Swapping side chains on an isochorismatase minibinder

The target is an isochorismatase, or possibly one domain of it, and its partner is a 75-residue helical minibinder.

Target sequence: MPGHGALFSHTRDNKPPLSSQDKARVEQAVWAASKRWKEGFNDGKAKQCAEAYEKNAEMIATPFGRYIGTAAIQSFWQNLIDQGFSDVKYIEPEIEVISAKAAIIKSKWSMNKAQGIITKELWVIQEDGTAKLRIDLFEAIADKN

Starting binder: MSDSAAKGALNISLMIEALRAAQERGNRRRVIRYLRRKFGDEEDRVRFFEEFRRENGPDASGEDLYRFIMRKIDE

A model of the two together, with the target as the first chain:
């Protein structure tokens, strides 16, 4: 029995729109994973930071380097923590759910000793329903006036 | 036991100081562009810092790093 609700969740455009349920589910999983990453960083736990990434994730931390895989990524975050960086915050984050399995975050970020921009965090929903980073592109110290 | 790039731990604090120096002088974009090219290859990054340390010593400042980078850009 096609219901009234099918009209809003079943469009005939070039591609079907995401259901509001899918969008909310993806956003919730992504924000939860992002929160766990920030907690790890701010608690000085690089291993917890690395757990937010897919096994073969690519991180480009401009201008520091390119890091492939969780071992290299963990080492980067551990090094930053060891050098006294803390208090990471996202400033005016924007999230775009691009499919039932993926979202992109862009944001400014700040830490106690640095600031910058996140140009792309590609978060991907895993088989267990959690989100992990596949691509993480960010830059230290954004341009200012 | 990991034998990754962690053994040559990058001095992030020093680099942030250099980026701040660059920003104060209006050269941030030039420095970022250079470092992005240079640090795309880990071996190039390692050699870059080996040369920096050789010329500037173990106690070099972010200002020293900024000036070293600008010299490399201008060569």

The target's site combines a hydrophobic patch (P63, F64, L80, F85) with polar neighbours such as N79, Q83, K113 and E139. Below, residues numbered under 50 belong to the binder and all higher ones to the target. Every structure and binding effect here is computed, not measured. Each candidate is built on and compared with the baseline, the best design so far.

Q: Should we expect A9→L, I12→L and L35→V to change binding? Loop residue A9 grazes N79, I12 nestles among F64, L80, Q83 and F85, and L35 rests on P63.

A: Yes, predicted binding is far worse, and no reliable pose emerges. The swaps are all hydrophobic, so shape may be the problem.

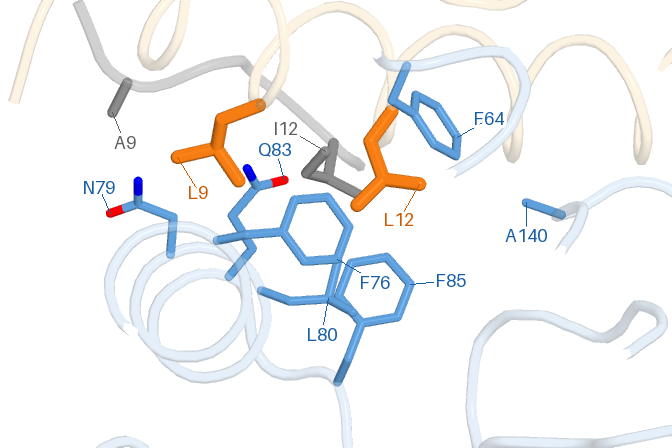
I12→L and A9→L near target F64, N79, L80 and F85, with old side chains gray, new ones orange and target residues blue. Here and below, any dashes link polar atoms that lie close in one sampled model; the text follows the consensus of the predictions, so the two can differ.

Q: Do S13→T and G40→F make the binder stick better? S13, in helix 2, hydrogen-bonds to K113 and, through its backbone, to Q83. G40, in helix 3, has no lasting contact.

A: Yes, predicted binding improves, and this becomes the baseline. T13 trades the K113 bond for another to Q83, while F40 lies against R66. Either could explain the gain.

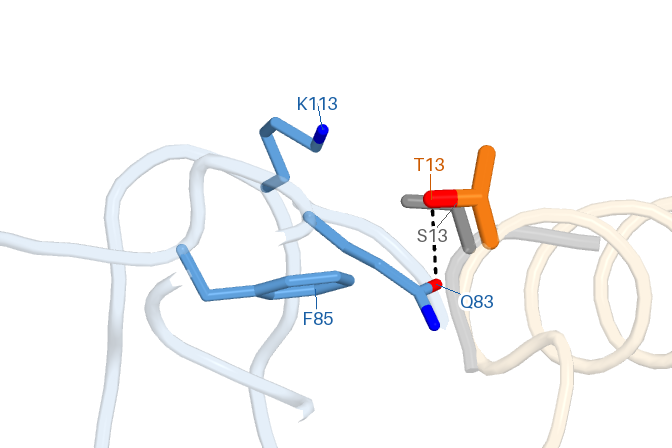
S13→T with target Q83, F85 and K113.

Q: Do I12→F, I32→V and R36→S weaken or strengthen the association? I12 sits in the hydrophobic patch, while I32 and R36 of helix 3 touch P63 and T62 respectively.

A: Neither, by prediction, so the baseline stays. F12 additionally reaches F76 and N79, but V32 and S36 only skim the target, and M15 and I16 lose contacts. Gains and losses may cancel.

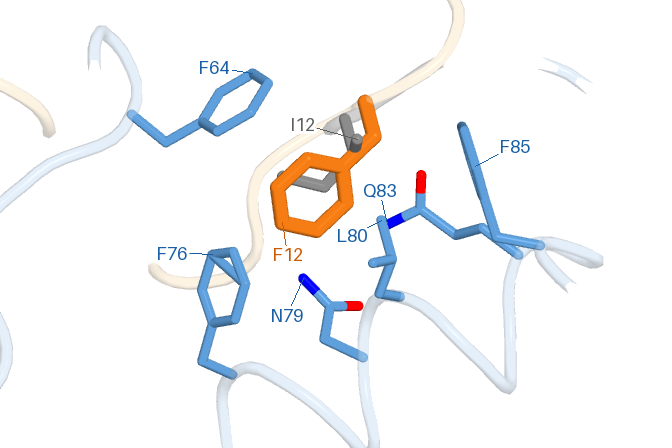
I12→F with target F64, F76, L80 and F85.

Q: Are I12→F and I32→V alone tolerated, changing the residues against the patch and P63 but keeping R36?

A: Yes, predicted affinity is about level, and the baseline stands. F12 again reaches F76 while V32 loosens. The similar result suggests that R36 matters little here.

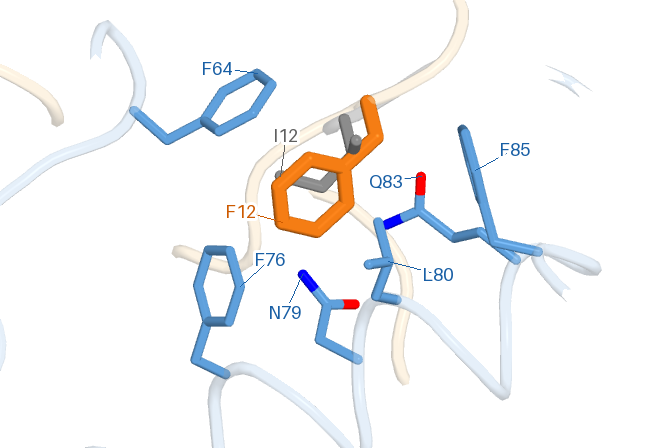
I12→F with target F64, F76, N79 and Q83.

Q: What would you expect from M15→L, R20→A and R28→K? In helix 2, M15 covers P63 and F64, and R20 brushes D143. R28, in helix 3, forms a salt bridge with E139 and leans on I141.

A: Expect weaker binding. L15 keeps only F64, A20 has no stable contact, and K28 loses the salt bridge. Lysine retains the charge but perhaps lacks arginine's reach.

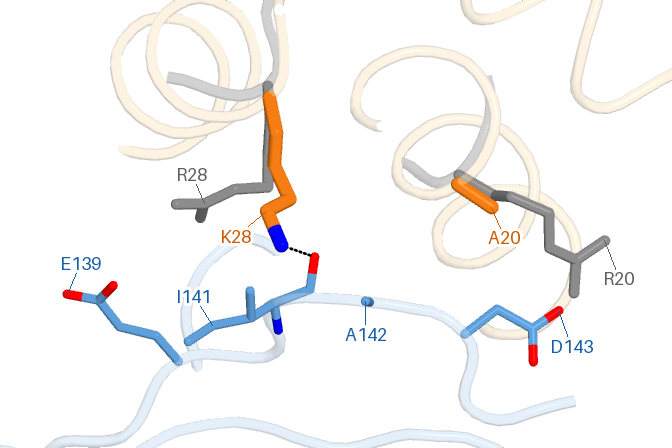
R28→K and R20→A with target E139, I141 and D143.

Q: Will T13→E, I32→V and F39→I leave binding intact? T13 bonds to Q83, I32 touches P63, and F39, in helix 3, meets F64.

A: Predicted binding holds steady, so the baseline is unchanged. E13 forms a salt bridge with K113, and I39 still meets F64. The loosened V32 and a lost bond from R45 to Y67 may offset any gain.

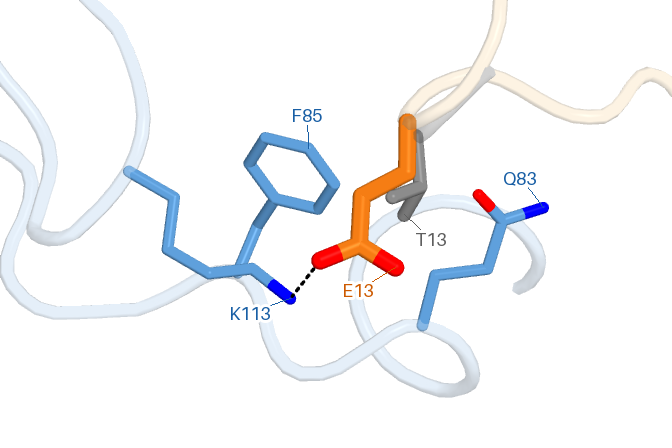
T13→E with target Q83, F85 and K113.

Q: Do A9→L, L10→I and F39→W improve the grip? A9 grazes N79 and F39 meets F64. Loop residue L10 also touches F64, while its backbone bonds to N79 and Q83.

A: No, predicted binding falls sharply. L9 contacts N79 and W39 spreads across I60 through G65, but I10 loses its hold and R45 stops bonding to the F64 backbone. Added surface apparently cannot replace those interactions.

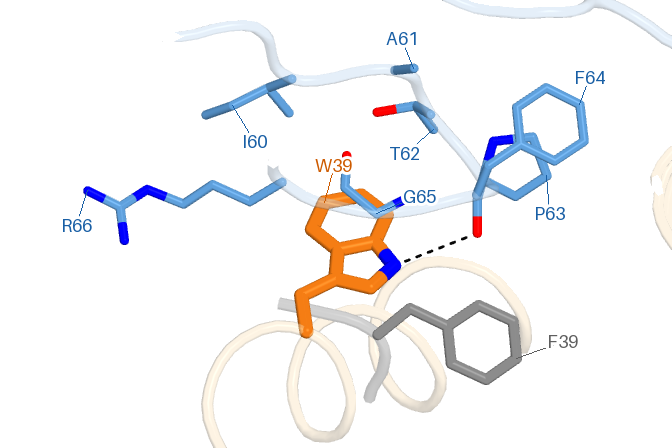
F39→W with target I60 through R66.

Q: Which way do L10→T, T13→H and F40→D move the association? L10 ties the loop to F64, N79 and Q83, T13 bonds to Q83, and F40 lies against R66.

A: They weaken it greatly in the prediction. T10 keeps the backbone bonds but leaves F64, H13 meets F85 and K113, and D40 scarcely reaches R66. R45 also loses its bonds. Threonine may be too small and polar to replace L10.

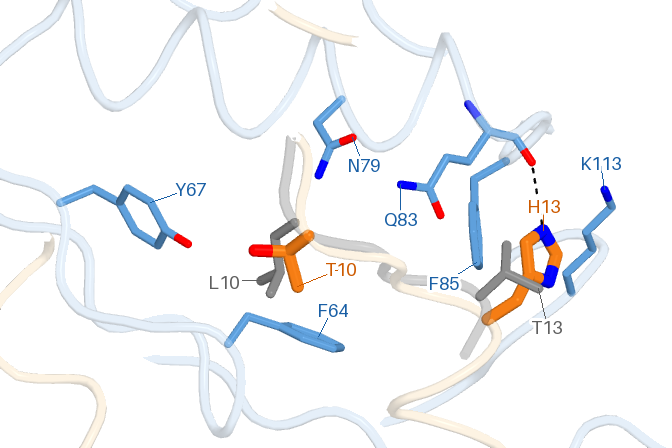
L10→T and T13→H with target F64, N79, Q83 and K113.

Q: Can the binder take I12→L, L35→I and F40→K without losing affinity? The old residues touch the patch, P63 and R66 respectively.

A: No, predicted affinity drops steeply, with no dependable pose. Lysine near R66 could be repelled, but the first candidate also changed I12 and L35, which casts suspicion on those positions.

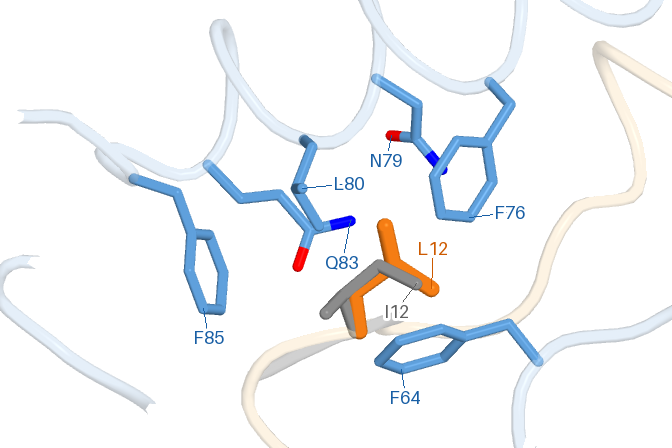
I12→L with target F64, L80, Q83 and F85.

Q: What should follow from L10→Q, I32→H and L35→Y? L10 touches F64, and the other two rest on P63.

A: Expect much weaker binding. The binder cannot be placed with confidence, so no contacts explain this, though more polar side chains plausibly suit these nonpolar partners poorly.

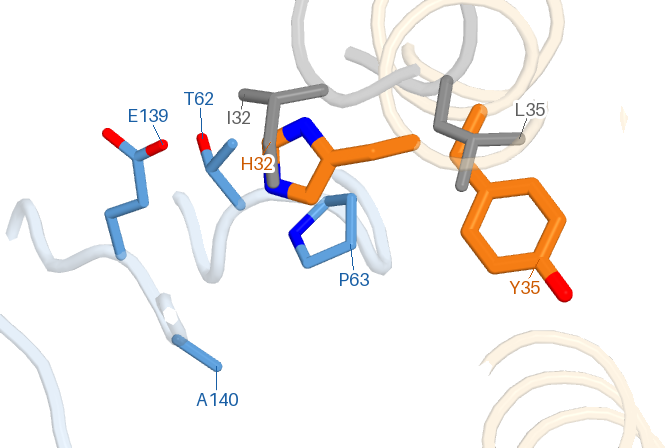
I32→H and L35→Y with target T62, P63 and E139.

Q: Would T13→N, R20→T and F40→E change binding? T13 bonds to Q83, R20 brushes D143, and F40 lies against R66.

A: Yes, for the better by prediction, and all are carried forward. N13 bonds to both Q83 and K113 and touches F85, while T20 bonds to the D143 backbone. E40 hardly meets R66, so the ring at 40 seems dispensable. The new hydrogen bonds may help, though no swap is isolated.

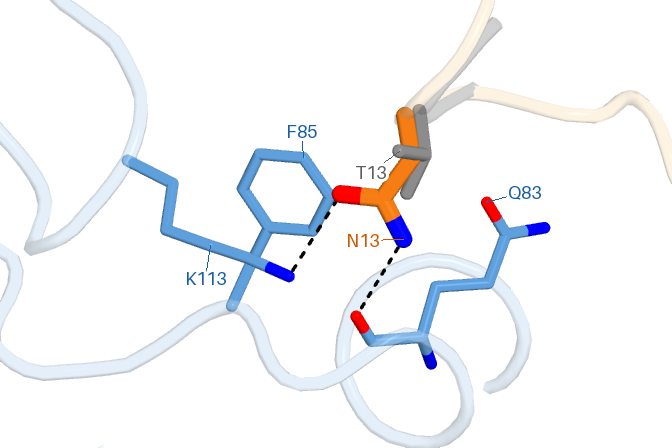
T13→N with target Q83, F85 and K113.

Q: Do N11→A and L19→I tighten the hold? Loop residue N11 grazes Q83, and L19, in helix 2, spans P63, A140 and I141.

A: No, modelled binding is far weaker. A11 makes no lasting contact, I19 loses A140, and L10 lets go of F64, N79 and Q83. N11 may help shape the loop, or isoleucine's branching may shift the helix.

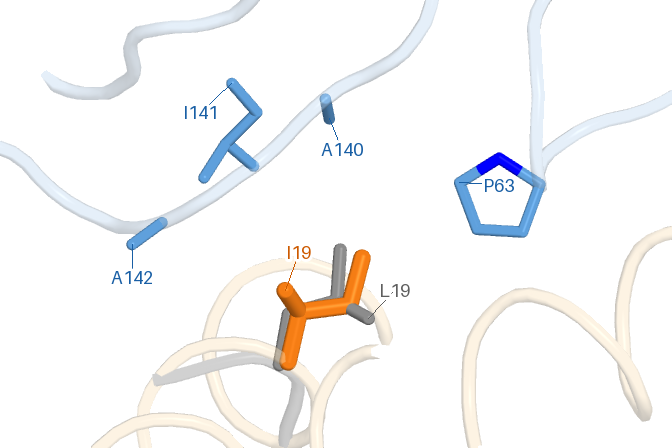
L19→I with target P63, A140 and I141.

Q: Do N13→K and R45→H strengthen or weaken the association? N13 links Q83, F85 and K113. R45, in helix 4, bonds to Y67 and the F64 backbone.

A: They are predicted to weaken it severely. K13 loses the bond to K113, and H45 the bond to Y67. Placing one lysine beside another probably hurts, although the shorter histidine may contribute.

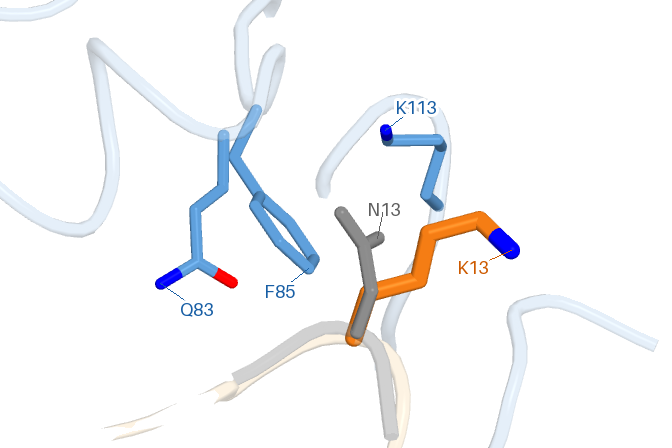
N13→K with target Q83, F85 and K113.

Q: Are M15→F and F39→W tolerated? M15 covers P63 and F64, and F39 also meets F64.

A: No, much of the predicted affinity is lost. Both rings contact P63 and F64, and W39 bonds to the P63 backbone, but R45 loses its bonds. R45 also left F64 with the earlier W39, suggesting that tryptophan crowds it.

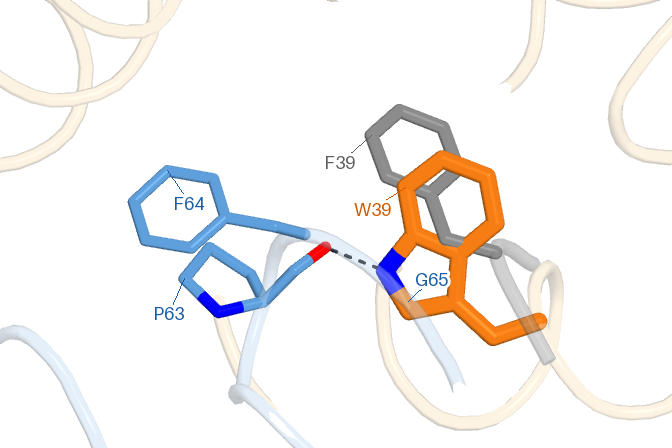
F39→W with target P63, F64 and G65.

Q: What would you expect from L10→Q and I12→A? Both old residues touch F64 and bond to Q83 through their backbones, and I12 also reaches L80 and F85.

A: Expect far weaker binding. Q10 merely skims Q83, and A12 retains only F64 and F85. The patch is probably left poorly covered.

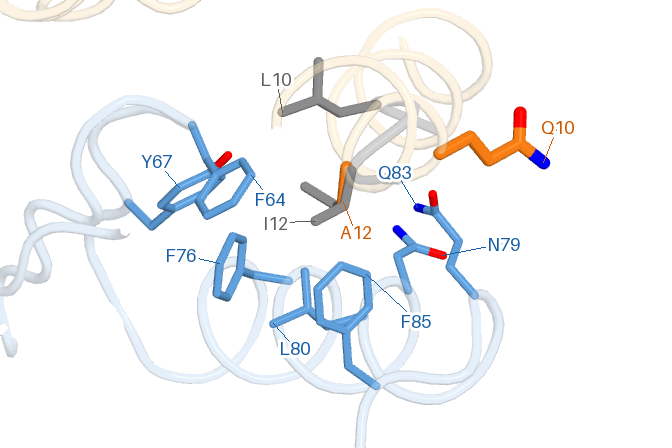
I12→A and L10→Q with target F64, L80, Q83 and F85.

Q: On the present baseline, do I12→F, I32→V and R36→S change binding? As before, the old residues touch the patch, P63 and T62.

A: Yes, predicted binding improves, making this the baseline. F12 adds F76 and N79, while V32 and S36 make only light contact. These swaps were neutral earlier, so their benefit may depend on N13, T20 or E40; the contacts do not show why.

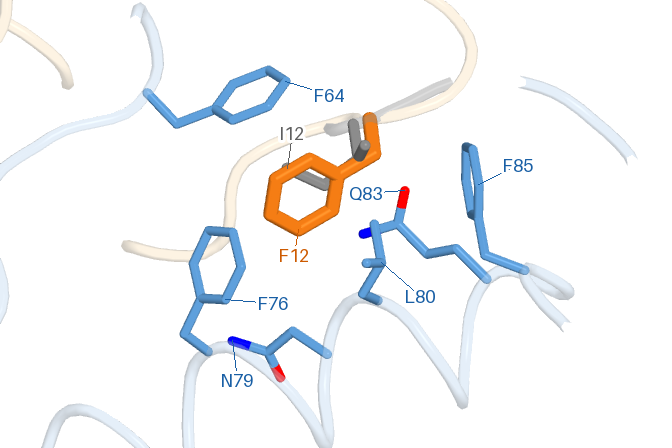
I12→F with target F64, F76, L80 and F85.

Q: Does the binder stick better with Q23→I and R28→F? Q23, in helix 2, brushes I141 and A142, while R28 pairs with E139 and leans on I141.

A: No, predicted binding is much worse, and the pose moves. I23 meets K113 and D143, and F28 lies along A140 through A142, but the salt bridge is gone and L10 detaches. R28 may help fix the binder's orientation.

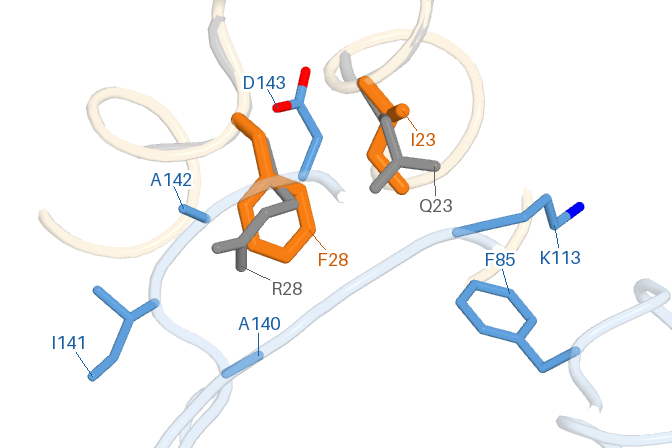
R28→F and Q23→I with target A140 through D143, the old binder laid onto the new pose.

Q: How do F12→N, N13→A and Q23→K affect the association? F12 fills the patch, N13 bonds to Q83 and K113, and Q23 brushes I141 and A142.

A: Modelled binding weakens greatly. N12 keeps only F64, A13 loses the hydrogen bonds, and L10 comes away. A new salt bridge from K23 to D143 apparently cannot compensate.

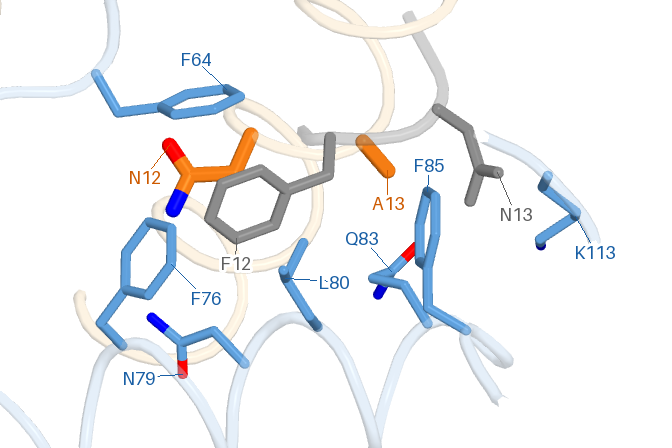
F12→N and N13→A with target F64, Q83, F85 and K113.

The best design carries I12→F, S13→N, R20→T, I32→V, R36→S and G40→E. It is predicted to bind far better than the start, with a confidently modelled interface.

Final binder: MSDSAAKGALNFNLMIEALTAAQERGNRRRVVRYLSRKFEDEEDRVRFFEEFRRENGPDASGEDLYRFIMRKIDE

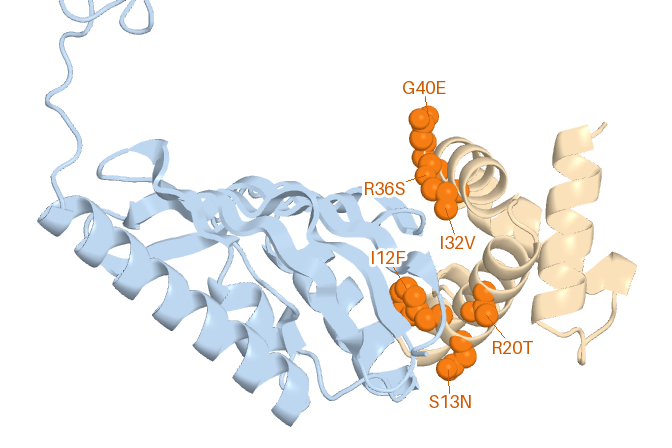
The final complex, with the target pale blue, the binder pale orange and side chains that differ from the start as orange spheres.

What does this target want? Because swaps came in groups, single-position lessons are inferences. The predictions favor hydrophobic cover around target P63, F64 and F85, supplied by binder L10, F12, M15, I16, L19, L35 and F39. Phenylalanine at 12 extends that cover to F76. At the edges, they favor asparagine at 13 to link Q83 and K113, threonine at 20 for the D143 backbone, and arginine at 28 for E139. Positions 32 and 36 accept smaller side chains.

The predictions disfavor small or polar residues at 12, lysine at 13 and tryptophan at 39. They also warrant care with similar-looking replacements: every candidate that changed L10, L19, R28 or L35, or put leucine at 12, has weaker predicted binding.